# Mutating a nanobody against a MIP18 family-like protein

The target is a MIP18 family-like domain-containing protein from Candidatus Micrarchaeota.

Target sequence: MLTKKDVVDVLMGCKDPELDADIVNLGLIYGISIAEGKDVKVTLTMTSAMCPVTSLILADAQLRLEGLPGVGKVELDLVWDPMWNPDMMSDELKYRNT

Starting nanobody, numbered sequentially along the chain: QVQLQESGGGLVQAGGSLRLSCTASGRPYSIYEMGWFRQAPGKEREFVATVNLLIDDEDYADSVKGRFTISRDNAKNTVYLQMNSLKPEDTAVYYCAASKFPVGDGEDYYDYWGQGTQVTVSS

Predicted structure:
Amino acid sequence: MLTKKDVVDVLMGCKDPELDADIVNLGLIYGISIAEGKDVKVTLTMTSAMCPVTSLILADAQLRLEGLPGVGKVELDLVWDPMWNPDMMSDELKYRNT
Amino acid sequence: QVQLQESGGGLVQAGGSLRLSCTASGRPYSIYEMGWFRQAPGKEREFVATVNLLIDDEDYADSVKGRFTISRDNAKNTVYLQMNSLKPEDTAVYYCAASKFPVGDGEDYYDYWGQGTQVTVSS
Repeated sequence: MLTKKDVVDVLMGCKDPELDADIVNLGLIYGISIAEGKDVKVTLTMTSAMCPVTSLILADAQLRLEGLPGVGKVELDLVWDPMWNPDMMSDELKYRNT
Repeated sequence: QVQLQESGGGLVQAGGSLRLSCTASGRPYSIYEMGWFRQAPGKEREFVATVNLLIDDEDYADSVKGRFTISRDNAKNTVYLQMNSLKPEDTAVYYCAASKFPVGDGEDYYDYWGQGTQVTVSS
């Protein structure tokens, strides 16, 4: 059966190419649900509604999640509430150049 | 930065109920999930339940489904674990944990831990 950890581990491989950081550490993943141990839904956002690489990030995430052993349906749900802000980034990412 | 304080543990007879509380203080504004893990003597720590603070999803270990309920009070930065129909095998130290990621049972991703509260269920 798939776990939320399995999903998070995969999504840490998905990078925002403009920020050179993965979408998990950026704080873009708001939630994960797994139905029947296989059907994955990820609720996520972007740093802004005007993000030019949104479709690339979503496609990368979709493909990586579809590669999980035993995965069923994969759904990405792009949301804007709550709105992302920089405080949602991990401490590691926020302070990487200090 | 974030401190977690558990309360509500104790001794209870089998079939009884307890309610655990965990209050987050310090700078809790970037916490995505809070939840409970437990460790019985001689065993590894195991996942019990979590709640996602952004989208209000709940997740439970199979061993506690239908008996335990996680809930929260956002005004108090507190989560609760209502434990009903307790069994001797529920005896453990219960730890509150918090994460900046929606990780569910992913213990290694929890950054903040309380000191634990003892729950003892007598037969």

Every structure and outcome here comes from computational prediction, and no affinity has been measured.

## Trial 1: G106S

G106S is predicted to leave binding about as it is. The binder's Gly106, in CDR3, has no steady contact with the target, and serine only grazes the target's Lys5. So marginal a touch probably adds little, and the starting design remains the parent sequence.

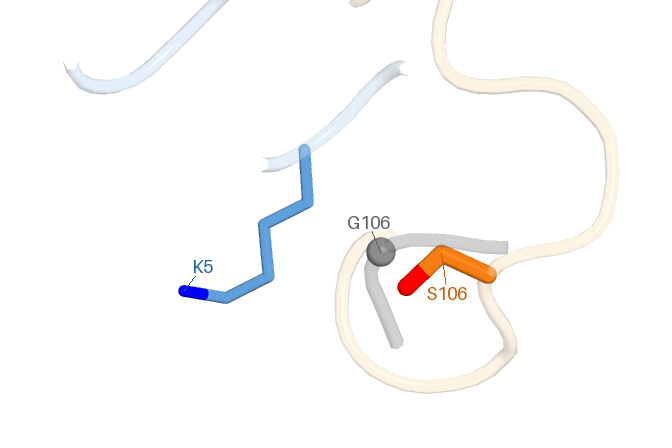
G106S near the target's Lys5, with the old side chain gray, the new one orange and target residues blue. Only one of the repeated predictions is pictured each time, with dashes for its possible hydrogen bonds; the text goes by what most predictions agree on, which may be fewer bonds.

## Trial 2: Y109L

Judged against the parent sequence, the Y109L variant's predicted hold is neither firmer nor looser. In CDR3, Tyr109 lies against Lys5 and Val8 on a target helix and hydrogen-bonds to Asp9. Leucine keeps only the Lys5 contact, so the others appear dispensable in this setting. The mutation is not kept.

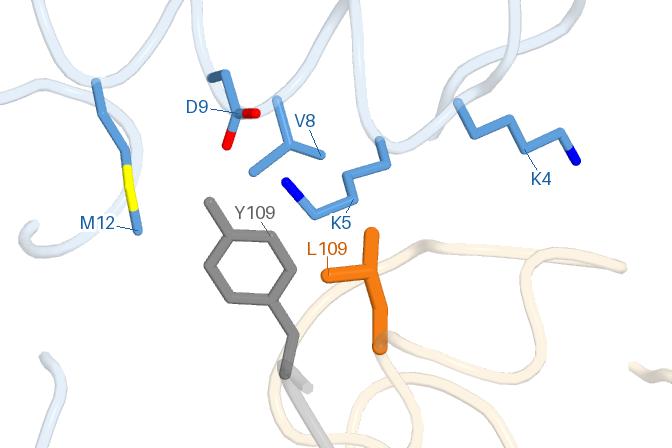
Y109L beside the target's Lys5, Val8 and Asp9.

## Trial 3: D59V

D59V comes out roughly equivalent to the parent sequence in the prediction. The binder's Asp59, in CDR2, only brushes the target's Lys4, and valine has no lasting contact. The acid seems to contribute little at this stage, and the parent sequence is unchanged.

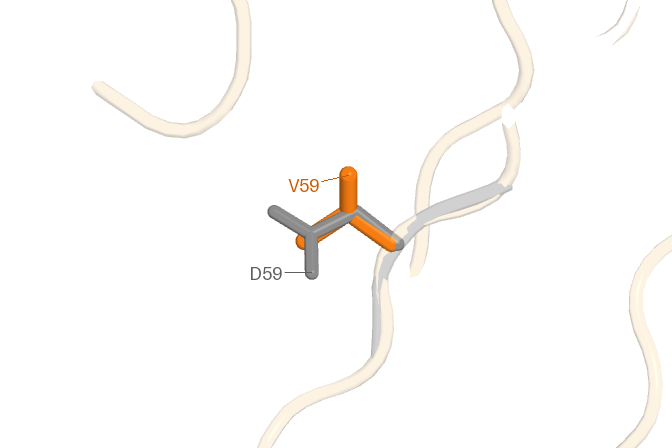
D59V, with the old binder laid onto the new pose and no target residue close enough to draw.

## Trial 4: Y29W

With Y29W, the binder is expected to bind much as before. Neither tyrosine nor tryptophan at this CDR1 position engages the target consistently, which probably explains why the larger ring makes no difference. Tyr29 stays.

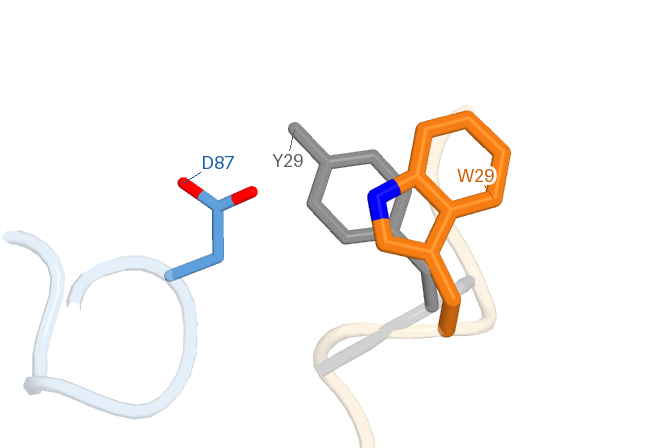
Y29W near the target's Asp87.

## Trial 5: N52W

With N52W in place, the binder plausibly binds worse, according to the model. Asn52 in CDR2 hydrogen-bonds to the backbone of the target's Tyr30, in a strand. With tryptophan, the binder cannot be placed reliably on the target. A bulky ring may not fit where a small amide reaches the main chain, so Asn52 is retained.

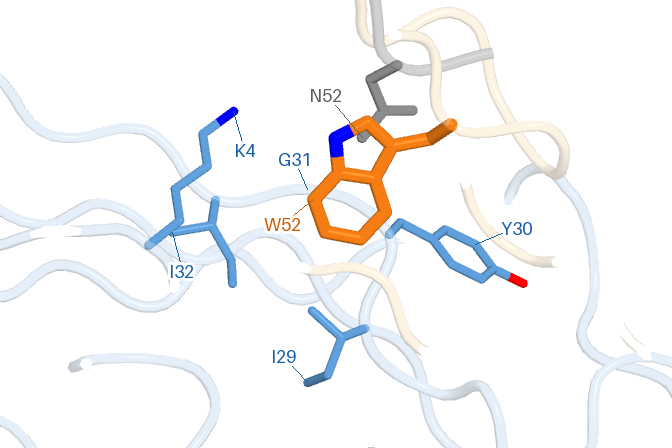
N52W beside the target's Ile29, Tyr30, Gly31 and Ile32.

## Trial 6: L54W/G104E

The L54W/G104E mutant is predicted to bind less avidly than the parent sequence. Leu54 in CDR2 rests on the target's Tyr30, while Gly104 in CDR3 skims the target's Lys4. The mutant's pose is too uncertain to read contacts from. Crowding by tryptophan or loss of glycine's flexibility could be responsible, but the two cannot be separated, and both are dropped.

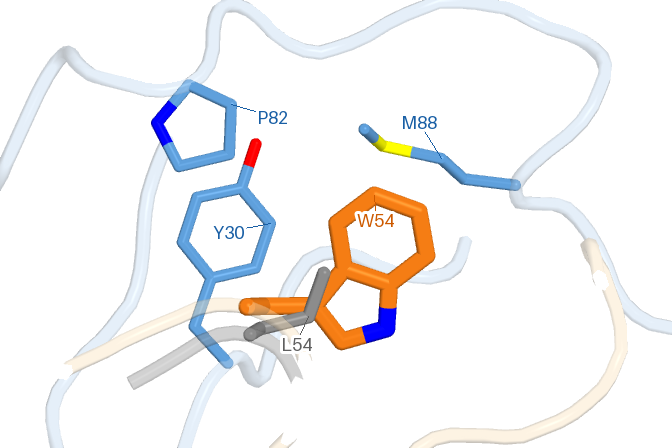
L54W near the target's Tyr30, Pro82 and Met88.

## Trial 7: Y32I

Y32I greatly strengthens predicted binding. The binder's Tyr32, in CDR1, sits against the target's Gly27 and Tyr30 and hydrogen-bonds to the Gly27 backbone. Isoleucine only lightly touches the target's Ile29 and Tyr30, while the binder's Asp57 gains a salt bridge to the target's Lys4.

Losing contacts can accompany an improvement: tyrosine may have kept the rest of the binder from settling well. The Y32I variant becomes the parent sequence.

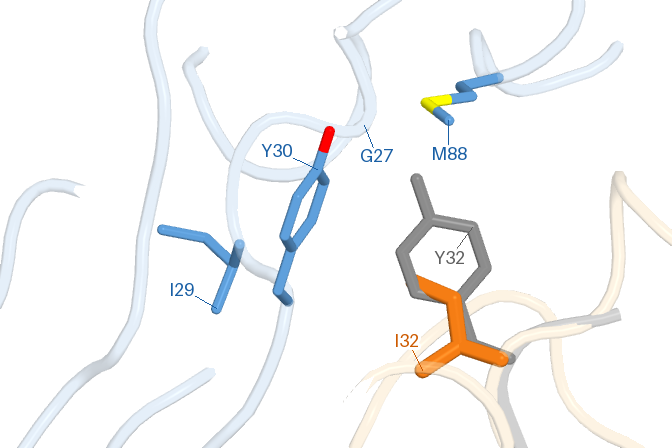
Y32I beside the target's Gly27, Ile29 and Tyr30.

## Trial 8: D57Y

Relative to the parent sequence, the D57Y variant has a looser predicted hold. Tyrosine at this CDR2 position trades the salt bridge to the target's Lys4 for a hydrogen bond and packing against Lys4 and Ser33. The binder's Asp59, which pairs with Lys4 in the current parent sequence, also loses its salt bridge, and Tyr109 leaves the target's Met12. A neutral ring appears to be a poor substitute for charge pairing, so Asp57 stays.

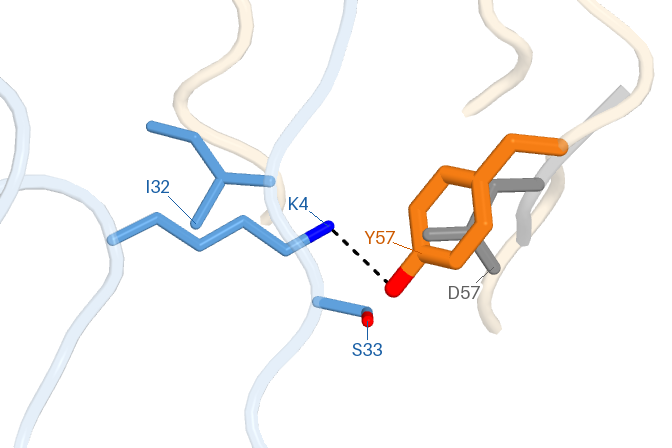
D57Y beside the target's Lys4, Ile32 and Ser33.

## Trial 9: S30H

The prediction puts S30H about level with the parent sequence. The binder's Ser30, in CDR1, just reaches the target's Asp87, whereas histidine leans on the neighboring Met88. The added packing brings no evident benefit and is not carried forward.

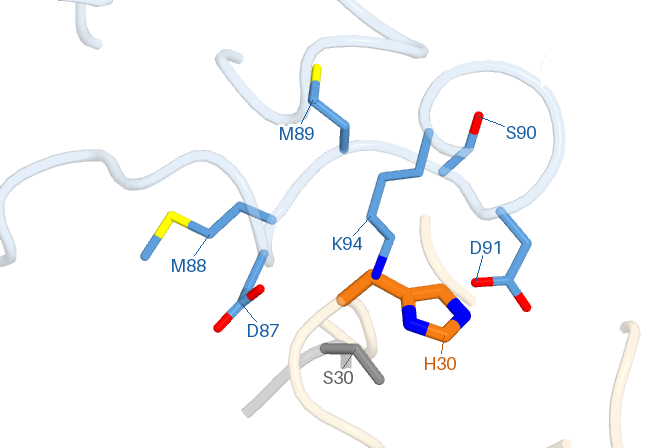
S30H near the target's Asp87 and Met88.

## Trial 10: F101Y/D111K

Once F101Y/D111K is introduced, the binder is expected to bind more tightly. Phe101 in CDR3 covers the target's Met12 and Val24. Tyrosine keeps these contacts, adds Val8 and hydrogen-bonds to Asn25. Elsewhere, the binder's Ser30 meets the target's Met88, and Pro102 leaves the target's Ile29.

Tyrosine suits a hydrophobic patch with a polar rim, and CDR3 position 111 has no steady contact as either aspartate or lysine. Still, the charge reversal could act at a distance, so the credit belongs to the pair. Both enter the parent sequence.

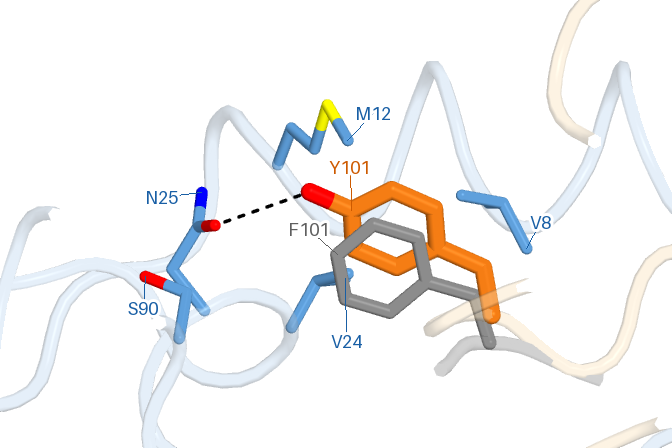
F101Y among the target's Val8, Met12, Val24 and Asn25.

## Trial 11: I32F

With I32F in place, the binder plausibly binds about the same in the model. Phenylalanine turns isoleucine's faint contacts into packing against the target's Gly27, Ile29, Tyr30 and Met88, though the binder's Ser30 loses Met88. Since this ring is tolerated, bulk alone is unlikely to explain tyrosine's earlier showing. The binder keeps Ile32.

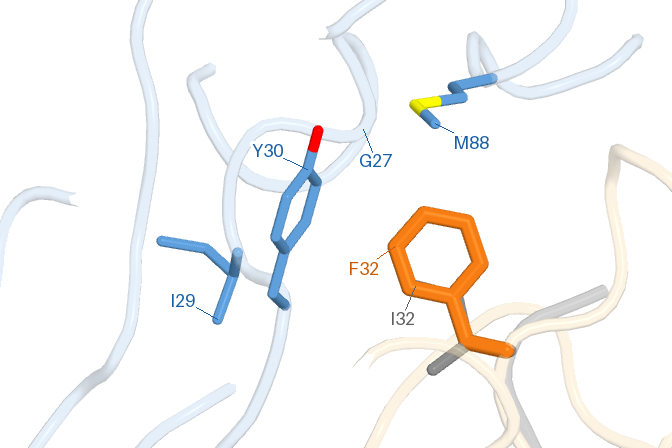
I32F among the target's Gly27, Ile29, Tyr30 and Met88.

## Trial 12: L54M/V103W

The L54M/V103W mutant is predicted to bind far less avidly than the parent sequence. Met54 keeps leucine's contact with the target's Tyr30 and adds Pro82. In CDR3, Trp103 keeps valine's contact with the target's Val8 and adds Val24.

However, the binder's Ile55 loses the target's Tyr30, and Asp57 and Asp59 lose their salt bridges to Lys4. The added bulk may push CDR2 out of position, although neither mutation can be blamed alone. Both are discarded.

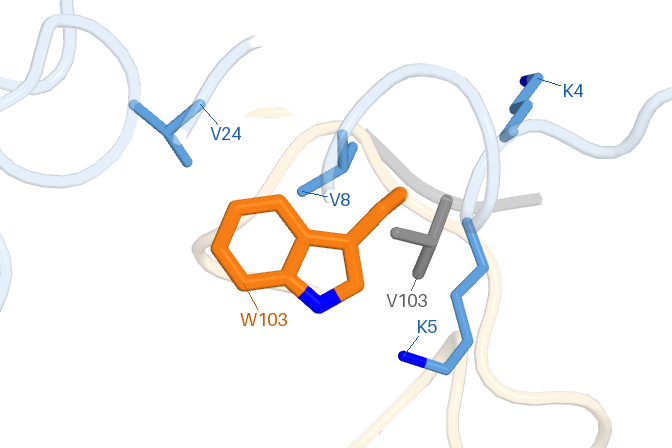
V103W near the target's Lys4, Lys5, Val8 and Val24.

## Trial 13: K100Q

The predicted effect of K100Q is to strengthen binding greatly. Lys100 in CDR3 forms salt bridges with the target's Asp91 and Glu92. Glutamine instead nestles against Ser90 and Asp91, hydrogen-bonding to both the backbone and side chain of Asp91. The binder's Tyr112 also bonds to Asp91, Tyr101 packs against Asn25, and Pro102 regains the target's Ile29, while Ser30 loses Met88.

An amide can both donate and accept hydrogen bonds, and its close fit may be worth more than lysine's charge here. K100Q joins the parent sequence.

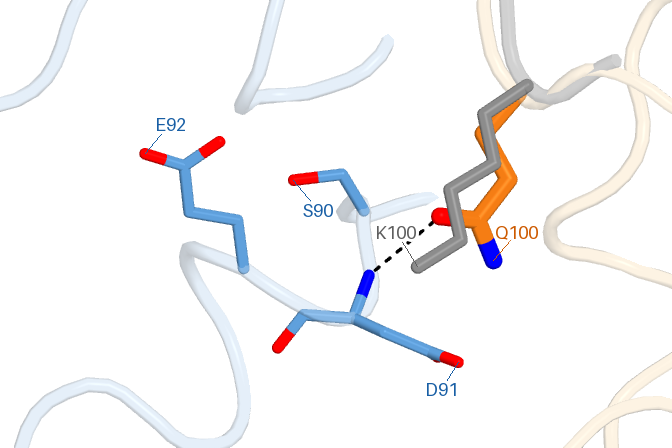
K100Q beside the target's Ser90, Asp91 and Glu92.

## Trial 14: R27K

Compared with the parent sequence, the R27K variant's predicted hold is about as firm. The binder's Arg27, in CDR1, hydrogen-bonds to the backbones of the target's Asp87 and Met89, pairs with Asp91, and lies against Tyr95 and the like-charged Lys94. Lysine keeps none of this, and Pro102 loses the target's Ile29.

In return, the binder's Lys111 forms a salt bridge with Asp91, and Ile55 reaches the target's Thr43. These gains, with relief of the repulsion from Lys94, may offset the losses. Arg27 stays.

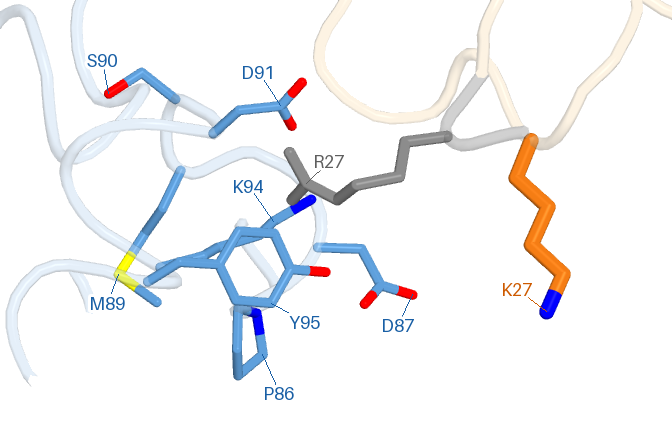
R27K near the target's Asp87, Met89, Asp91, Lys94 and Tyr95.

## Trial 15: I32Y

I32Y, a return to the original residue, is computed to be worse than the parent sequence. Where isoleucine makes only glancing contact, tyrosine packs against the target's Gly27 and Tyr30 and hydrogen-bonds to the backbones of Gly27 and Met88. The binder's Ser30 also regains Met88.

These contacts do not explain the decline. Phenylalanine's earlier neutral result suggests that a hydroxyl on a rigid ring may impose an awkward geometry. The reversion is dropped.

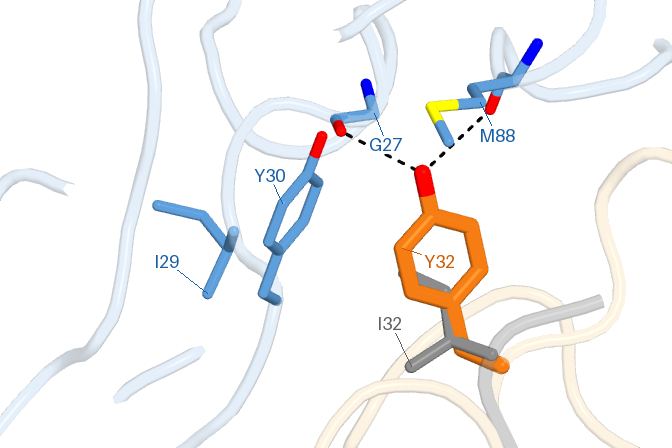
I32Y among the target's Gly27, Ile29, Tyr30 and Met88.

## Trial 16: Y109F

With Y109F, the binder is expected to bind more loosely. Tyr109 now lies along the target's Lys5, Asp9 and Met12 and hydrogen-bonds to Asp9. Phenylalanine contacts only Lys5 and Val8, and Pro102 slips off the target's Ile29.

Leucine lost the same hydrogen bond without a clear penalty in the starting design, so the hydroxyl's value may depend on the surrounding sequence. Tyr109 is retained.

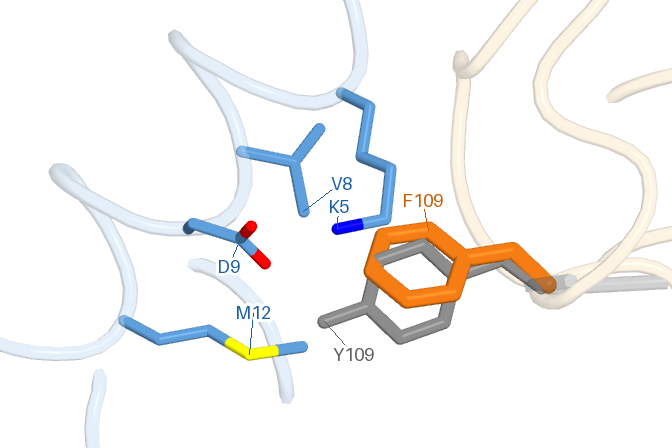
Y109F beside the target's Lys5, Val8, Asp9 and Met12.

## Trial 17: Y29R/Y101M

With Y29R/Y101M in place, predicted binding is much the same. The binder's Tyr29 now rests on the target's Asp87, as does its arginine replacement. Met101 keeps the target's Met12 and Val24 but gives up tyrosine's contacts with Ser90 and Asn25, including the hydrogen bond. Hydrophobic coverage may suffice here, or arginine near an acid may mask a loss. Neither mutation is kept.

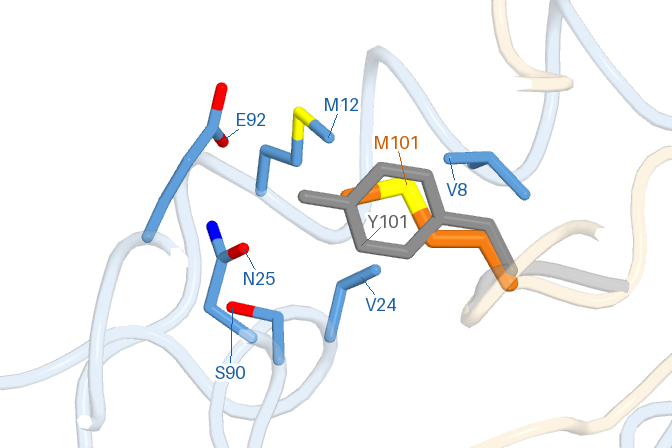
Y101M among the target's Met12, Val24, Asn25 and Ser90.

## Trial 18: P102W

The P102W mutant is predicted to bind much less avidly than the parent sequence. Pro102 in CDR3 fits against the target's Val8, Ile29, Gly31 and Ile32. Tryptophan lies instead against Val24, Asn25, Met89 and Ser90, and the whole pose shifts.

The binder's Asp57 and Asp59 lose the target's Lys4, and Gln100 loses Ser90. New contacts from the binder's Glu33 to Lys4, Ile55 to Thr43 and Tyr101 to Met88 do not compensate. Proline's site is probably too small for tryptophan, and its rigidity may also shape the loop. Pro102 stays.

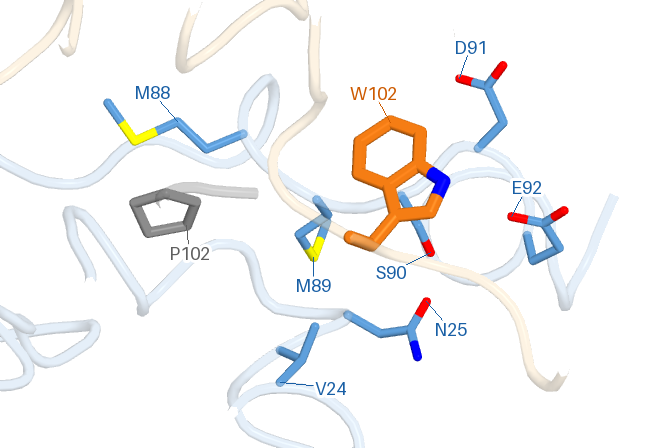
P102W near the target's Val24, Asn25, Met89 and Ser90, with the old binder laid onto the new pose.

## Trial 19: I32R

I32R strengthens predicted binding. Replacing isoleucine's light touch, arginine packs against the target's Gly27 and Tyr30 and hydrogen-bonds to the backbones of Gly27 and Ile29. The binder's Ile55 also gains the target's Thr43.

Tyrosine bonded to this loop too, so hydrogen bonding alone is not the explanation. Arginine's flexible chain may reach the backbone carbonyls without the constraints of a rigid ring. I32R is carried forward.

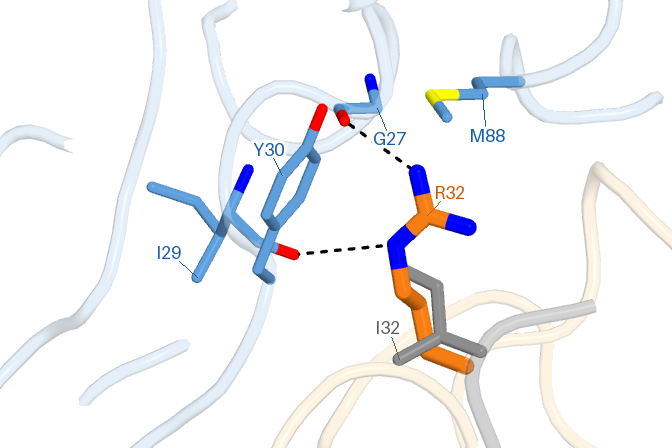
I32R beside the target's Gly27, Ile29 and Tyr30.

## The resulting design

The best design carries Y32R/K100Q/F101Y/D111K relative to the start. It is predicted to bind far better, with a confidently modelled interface.

Final sequence: QVQLQESGGGLVQAGGSLRLSCTASGRPYSIREMGWFRQAPGKEREFVATVNLLIDDEDYADSVKGRFTISRDNAKNTVYLQMNSLKPEDTAVYYCAASQYPVGDGEDYYKYWGQGTQVTVSS

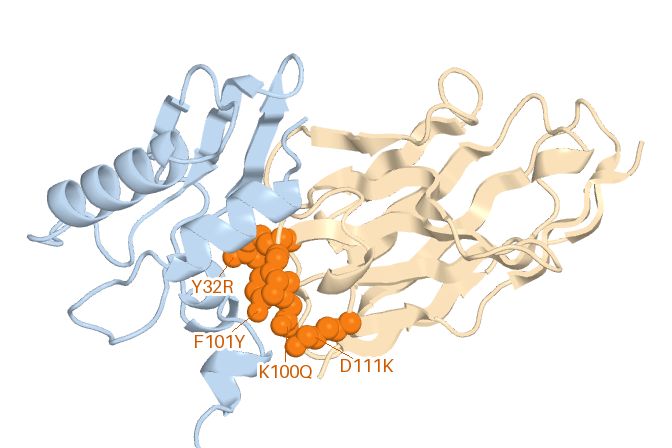
The whole final complex, with the target pale blue, the binder pale orange and side chains that differ from the start as orange spheres.

## What this target wants from a binder

Along the target's stretch from Gly27 to Ile32, the predictions favor a close fit with hydrogen bonds to the backbone. The binder supplies these bonds through flexible Arg32 and small Asn52, with compact Pro102, Leu54 and Ile55 packing alongside.

On the target's first helix, they favor the binder's acidic Asp57 and Asp59 facing Lys4, although Asp59 was replaceable early on. The binder's Val103 covers Val8, and Tyr109 bonds to Asp9. Position 101 appears to need a hydrophobic side chain over the target's Met12 and Val24, with tyrosine also reaching Asn25.

At the target's Asp91, neutral Gln100 is strongly favored over lysine, with the binder's Tyr112 bonding nearby. The binder's positions 27, 29 and 30 also contact this region but tolerate the substitutions tried.

The predictions disfavor tyrosine at binder positions 32 and 57, tryptophan at 52 and 102, and phenylalanine at 109, as well as the pairs L54W/G104E and L54M/V103W. Above all, they argue against extra bulk that gains local contacts at the cost of the existing salt bridges to the target's Lys4.